User: What is the target, and where does the binder sit?

Reply: The target is an Acidobacteriota protein containing a NifU N-terminal domain, a family associated with iron-sulfur cluster assembly. A 63-residue minibinder covers a site made of helices, strands and cysteine-bearing loops. All structures and binding effects here are computed, with no experimental measurement behind them.

User: The target sequence is: MPYSARFKDHLANPRNAGELLDANAVAEETNPVCGDRLRLMLRVLDGRIEAARFLAYGCAPTIACGSVLAEMIEGMKVEEAAQITRQEIVRTLDGLPSRKQHAAALAIETLRAALNVMNENE

The starting binder is: RPDFASIRFTPEEVDEWLDADERLARGEDIDPSRYPVLRRLARPSGDPEGFYRVYAASVRAAQ

Folding the sequences together gives this model.
Amino acid sequence: MPYSARFKDHLANPRNAGELLDANAVAEETNPVCGDRLRLMLRVLDGRIEAARFLAYGCAPTIACGSVLAEMIEGMKVEEAAQITRQEIVRTLDGLPSRKQHAAALAIETLRAALNVMNENE
Amino acid sequence: RPDFASIRFTPEEVDEWLDADERLARGEDIDPSRYPVLRRLARPSGDPEGFYRVYAASVRAAQ
């Protein structure tokens, strides 16, 4: 079973987990096949993600991918965050089994939805 | 609303969780009593047997 040490650490100790009460860009996506859910909450100021938090319910890879994503995007400019790929999440975890790639896809879908909410509110 | 991201797990619990997930993903049956970590995940539901069945189906469907 090829889960990396980085994956296991993110699963055991998720970064940036929890509510963000002053979020101004929030999205939640669900994988309709398995029911995994990811909620991403951002505070965006002057085109930069000042804070990023997440909540997750589902399989272990969904938690690990949410943790990587939230840590990666905090402090980024929105334009840079919009360019993050699923493959960058997988690379940060030192790989992810092929049947678990849906978790990285869900993370990217949720990020794009949250950034799109910001555009619609502007 | 349930949230697993706020729970902290020991390295042993992580290994246990991933073993259960991989066995379920391969279509194996597991005995949930041999996987105490799943009981921790089930606790907010108040229905551990129902939780295990839904969880197993979810893992299998995510392939």

What happens with isoleucine in place of Leu18, in the binder's first helix?

Reply: Computed binding goes down. Leu18 nestles among the target's Tyr3, Phe7, Lys8 and Leu11, and isoleucine loses the contact with Leu11. Both side chains are hydrophobic and equal in size, but isoleucine branches nearer the backbone, so shape probably matters here. The starting design remains the current lead.

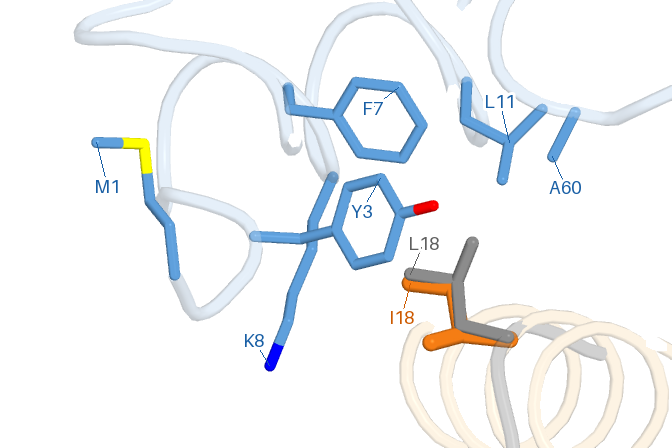
Isoleucine (orange) in place of the binder's Leu18 (gray), with target residues in blue, including Tyr3, Phe7, Lys8 and Leu11. The close-ups each come from a single predicted structure, whose polar contacts are dashed; the discussion ignores those that don't recur across predictions.

User: And serine in place of Trp17, next door?

Reply: That is predicted to be severely damaging. Tryptophan spreads its rings across the target's Leu11, Ala60 and Ile63, a nonpolar patch that a small, polar serine probably cannot cover. The variant cannot be placed reliably on the target, so its contacts are unknown.

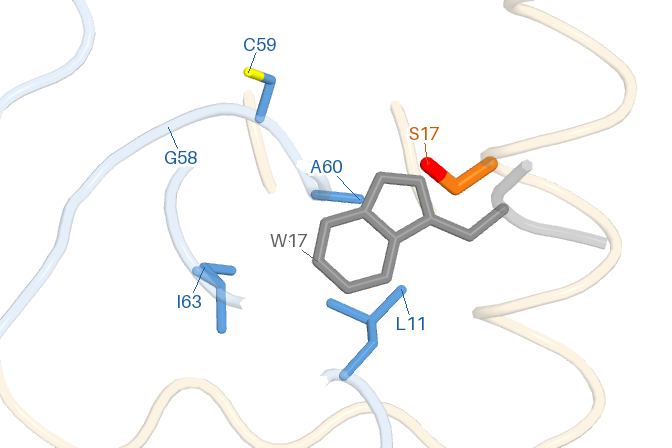
Serine in place of Trp17, with the target's Leu11, Ala60 and Ile63.

User: How does arginine in place of Leu18 fare?

Reply: It is far inferior by the score, and no trustworthy binding arrangement emerges. A long, charged side chain is presumably a poor match for the largely hydrophobic surface that leucine covers. Together with the isoleucine result, this suggests the position needs both nonpolar character and a particular shape.

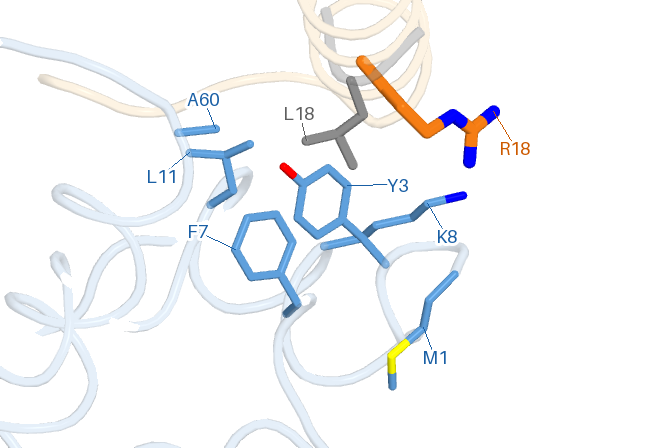
Arginine in place of Leu18, with the target's Tyr3, Phe7, Lys8 and Leu11.

User: What about arginine in place of Ala5, in the binder's opening loop?

Reply: Computed binding drops sharply. Alanine rests its methyl group against the target's Phe54, where there may be too little room for arginine. That remains an inference, since the variant's position on the target is uncertain.

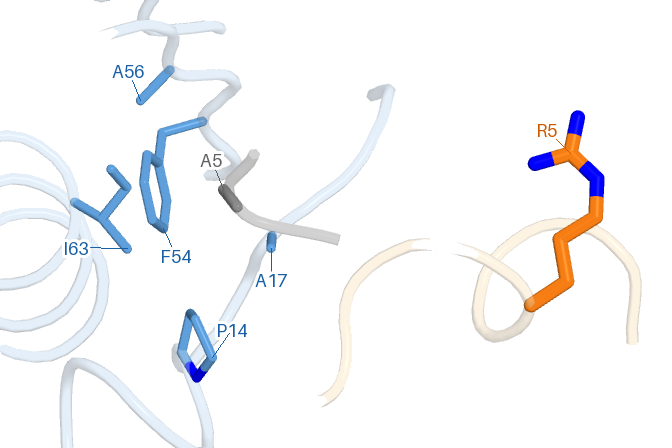
Arginine in place of Ala5, laid onto the earlier design's pose, with the target's Pro14, Ala17, Phe54, Ala56 and Ile63.

User: What does methionine in place of Asp3 do?

Reply: It is predicted to destabilize the complex. Asp3 lies against the target's Leu55 and hydrogen-bonds to the backbone of Ala56, on a strand. Methionine touches both but lacks the hydrogen bond, and the binder's Pro2 loses contact with target Tyr57. Gains elsewhere, including binder Ala5 against target Ala17 and Leu55, apparently do not compensate.

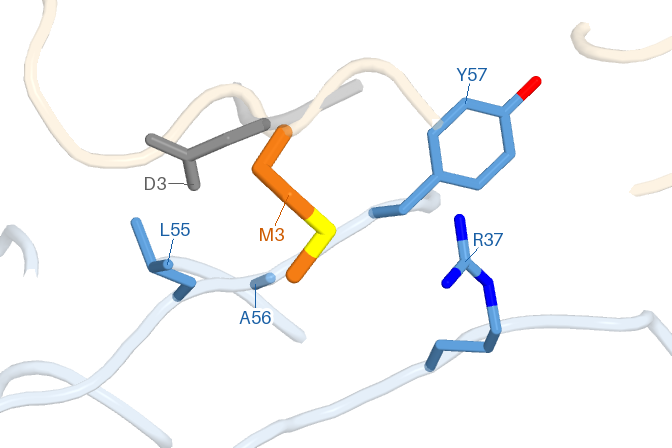
Methionine in place of Asp3, with the target's Arg37, Leu55, Ala56 and Tyr57.

User: And isoleucine in place of Pro2?

Reply: This mutation is inferior by the score. Either residue sits against the target's Tyr57, so the contacts do not explain the difference. Proline's ring restricts the backbone and may help hold the loop in its binding shape.

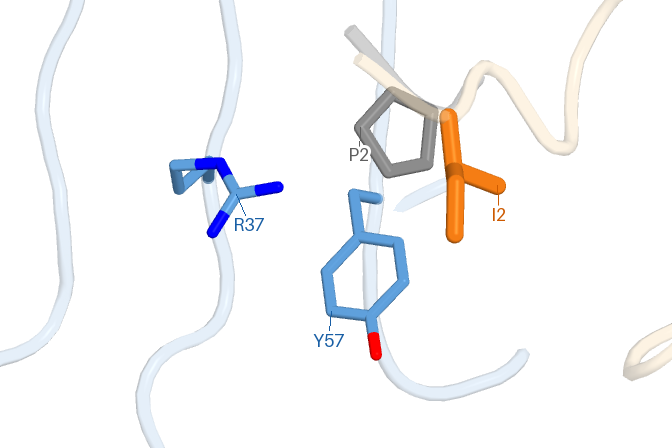
Isoleucine in place of Pro2, with the target's Arg37 and Tyr57.

User: In the third helix, what comes of alanine in place of Ser58?

Reply: It is predicted to be tolerated, with essentially no change. Serine's hydrogen bond to the backbone of target Cys34 gives way to nonpolar contact with the same residue, seemingly an even trade. The starting design is still the current lead.

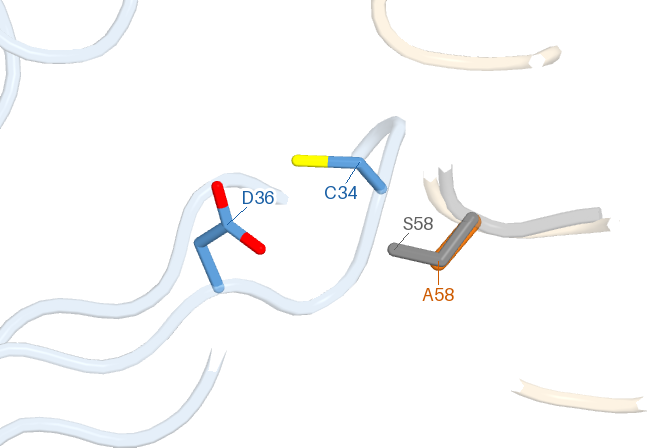
Alanine in place of Ser58, with the target's Cys34 and Asp36.

User: Back in the opening loop, how about leucine in place of Ile7?

Reply: Computed binding goes up, and this variant becomes the current lead. Both side chains only graze the target's Ala12 and Pro14, so their own contacts offer no explanation. The binder's Ala5 does gain contact with target Leu55, which hints that leucine lets the loop settle differently.

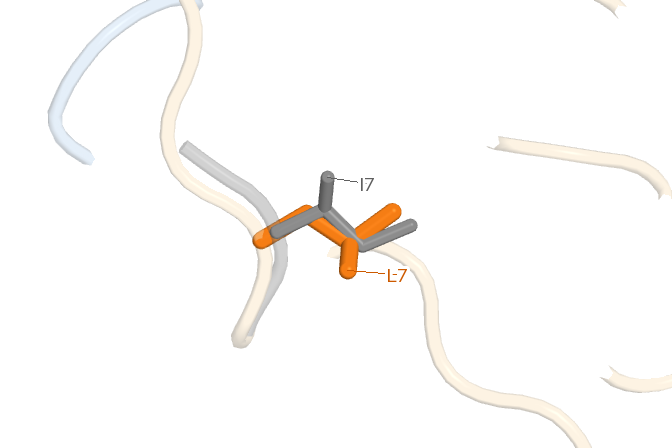
Leucine in place of Ile7, with no target residue near enough to be drawn.

User: What is the effect of lysine in place of Arg1?

Reply: Computed binding holds about level, and the current lead keeps arginine. Arg1 forms a salt bridge with the target's Glu28 but also lies near its positively charged Arg37. Lysine makes no lasting contact, so losing an attraction and a repulsion together may roughly cancel out.

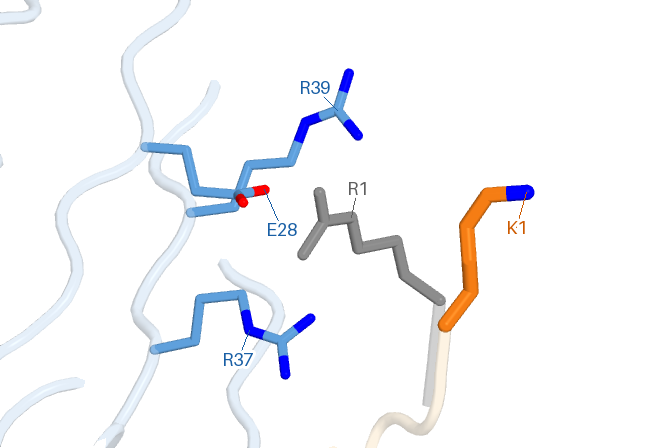
Lysine in place of Arg1, with the target's Glu28, Arg37 and Arg39.

User: And isoleucine in place of Ala61, in the third helix?

Reply: This step is predicted to destabilize the complex greatly. In the current lead, Ala61 touches the target's Val33. Isoleucine reaches Cys34 as well, and other contacts appear, but the binder's Arg1, Pro2 and Asp3 lose their respective contacts with target Glu28, Tyr57 and Leu55. The extra bulk may shift the whole binder, adding local packing at the expense of the opening loop.

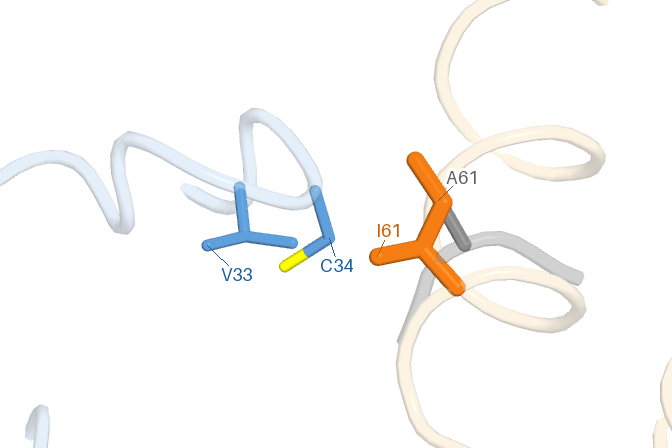
Isoleucine in place of Ala61, with the target's Val33 and Cys34.

User: What happens with glycine in place of Ala5?

Reply: Computed binding falls. Alanine fits against the target's Phe54 and Leu55, whereas glycine only skims that region, and new contacts with target Arg99 and His102 elsewhere do not make up for it. Glycine removes the methyl group and adds flexibility. Given the arginine result too, a small side chain seems to suit this spot.

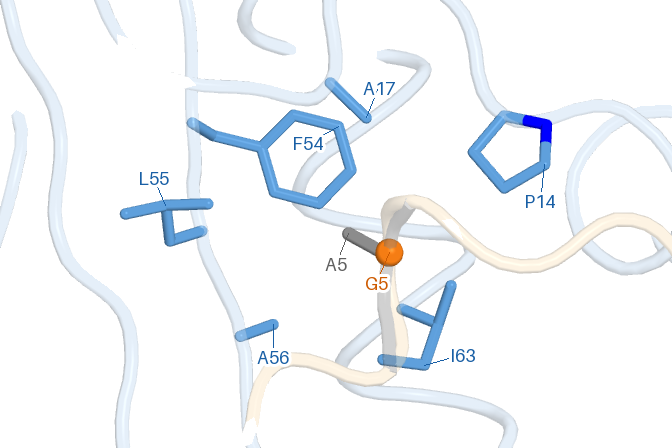
Glycine in place of Ala5, with target residues including Phe54, Leu55 and Ala56.

User: How does proline in place of Asp3 turn out?

Reply: It is predicted to be highly damaging. Proline keeps neither the packing against target Leu55 nor the hydrogen bond to Ala56. Further along the loop, the binder's Ala5 parts from target Leu55, and its Arg8 loses a hydrogen bond to target Pro14. Both replacements for Asp3 give up the bond to Ala56, suggesting that it matters, and proline may distort the loop besides.

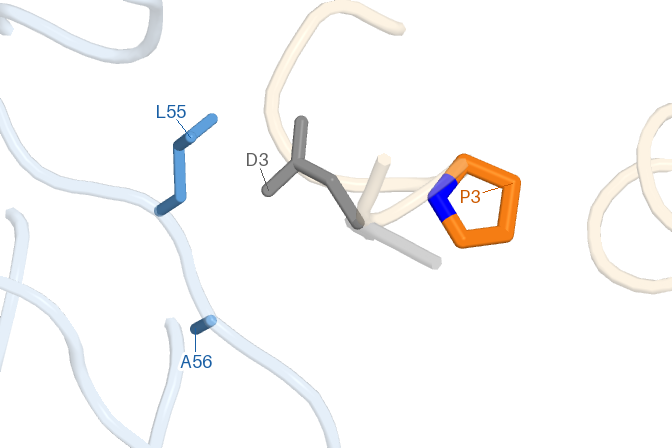
Proline in place of Asp3, with the target's Leu55 and Ala56.

User: What about glutamate in place of Asp21, in the first helix?

Reply: That is predicted to be advantageous, and it joins Leu7 in the current lead. Aspartate hardly reaches the target's Cys59 and Ala60. Glutamate lies against both and hydrogen-bonds to the Ala60 backbone. Its extra methylene group probably brings the same charge within reach of a partner.

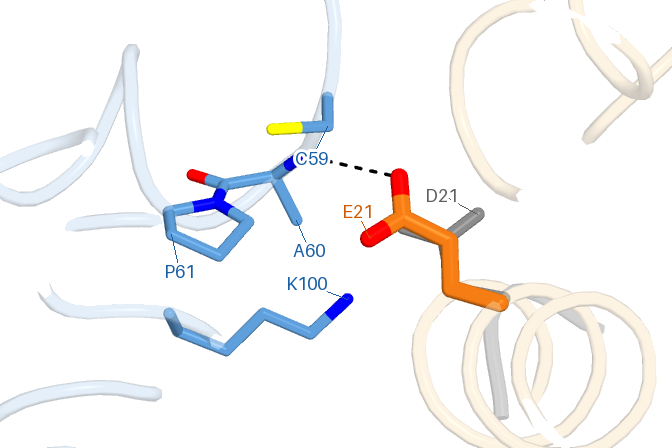
Glutamate in place of Asp21, with the target's Cys59, Ala60, Pro61 and Lys100.

User: On this background, what does alanine in place of Ser58 do?

Reply: It is again about equal by the score. As before, packing against target Cys34 replaces the hydrogen bond to its backbone, so the hydroxyl looks dispensable. The current lead retains serine.

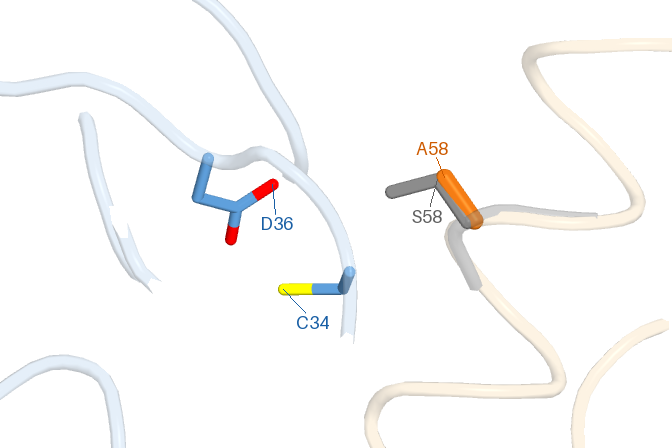
Alanine in place of Ser58, shown with the target's Cys34 and Asp36.

User: In the opening loop, what comes of phenylalanine in place of Arg8?

Reply: Computed binding goes down steeply, so arginine stays. Both side chains lie against the target's Asn13 and Pro14, but phenylalanine cannot reproduce arginine's hydrogen bond to the Pro14 backbone. The backbone of binder Pro2 also loses its bond to target Arg37, suggesting that Arg8 helps anchor the opening loop.

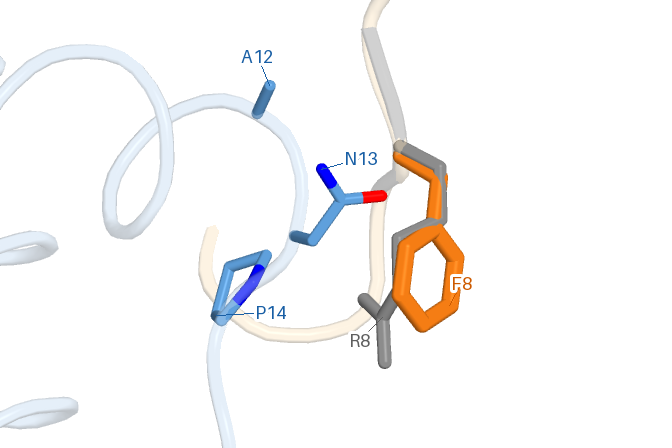
Phenylalanine in place of Arg8, with the target's Ala12, Asn13 and Pro14.

User: And alanine in place of Pro44, in the second helix?

Reply: The mutation is predicted to stabilize the complex, and this variant becomes the current lead. Neither residue makes persistent contact with the target. Elsewhere, the backbone of binder Ala62 gains a hydrogen bond to target His102, while binder Phe4 parts from target Gly58 and binder Ser58 loses its bond to target Cys34. These shifts do not clearly explain the gain. Alanine generally suits helices better than proline, so the effect may come through the binder's own fold.

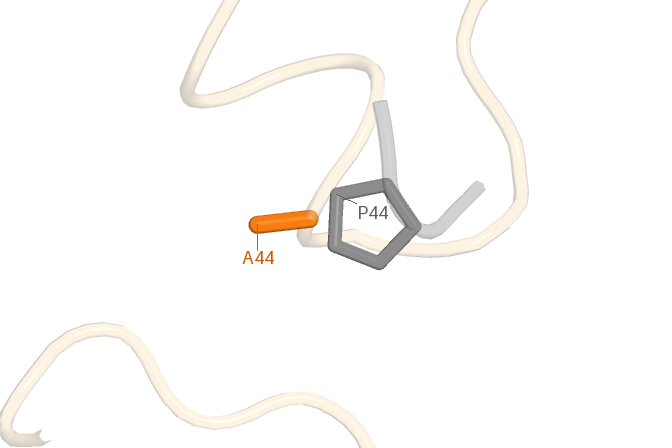
Alanine in place of Pro44, with no target residue near enough to be drawn.

User: Which design is best overall?

Reply: The best design has leucine in place of Ile7, glutamate in place of Asp21 and alanine in place of Pro44. It is far superior to the start by the score, and its interface is predicted with confidence. Its sequence is: RPDFASLRFTPEEVDEWLDAEERLARGEDIDPSRYPVLRRLARASGDPEGFYRVYAASVRAAQ

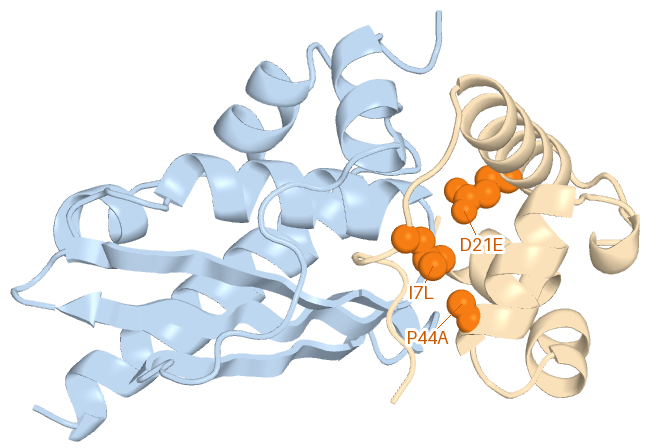
The whole final complex, with the target pale blue, the binder pale orange and the side chains that differ from the start as orange spheres.

User: What does this target want from a binder?

Reply: The predictions favor a first helix with a large aromatic residue, Trp17, over target Leu11 and Ala60, and Leu18 against target Tyr3, Phe7 and Leu11. Position 21 does better with glutamate, which reaches the target's Ala60 backbone and, in the final design, forms a salt bridge with its Lys100.

In the opening loop they favor Pro2, a small alanine at position 5 and leucine at position 7, with Asp3 and Arg8 hydrogen-bonding to the target's backbone. Binder position 61 is better kept small, position 44 prefers alanine to proline, and positions 1 and 58 tolerate the conservative changes tried. The predictions argue against shrinking Trp17, reshaping or charging Leu18, crowding Ala5 or Ala61, and trading the loop's hydrogen bonds for nonpolar side chains.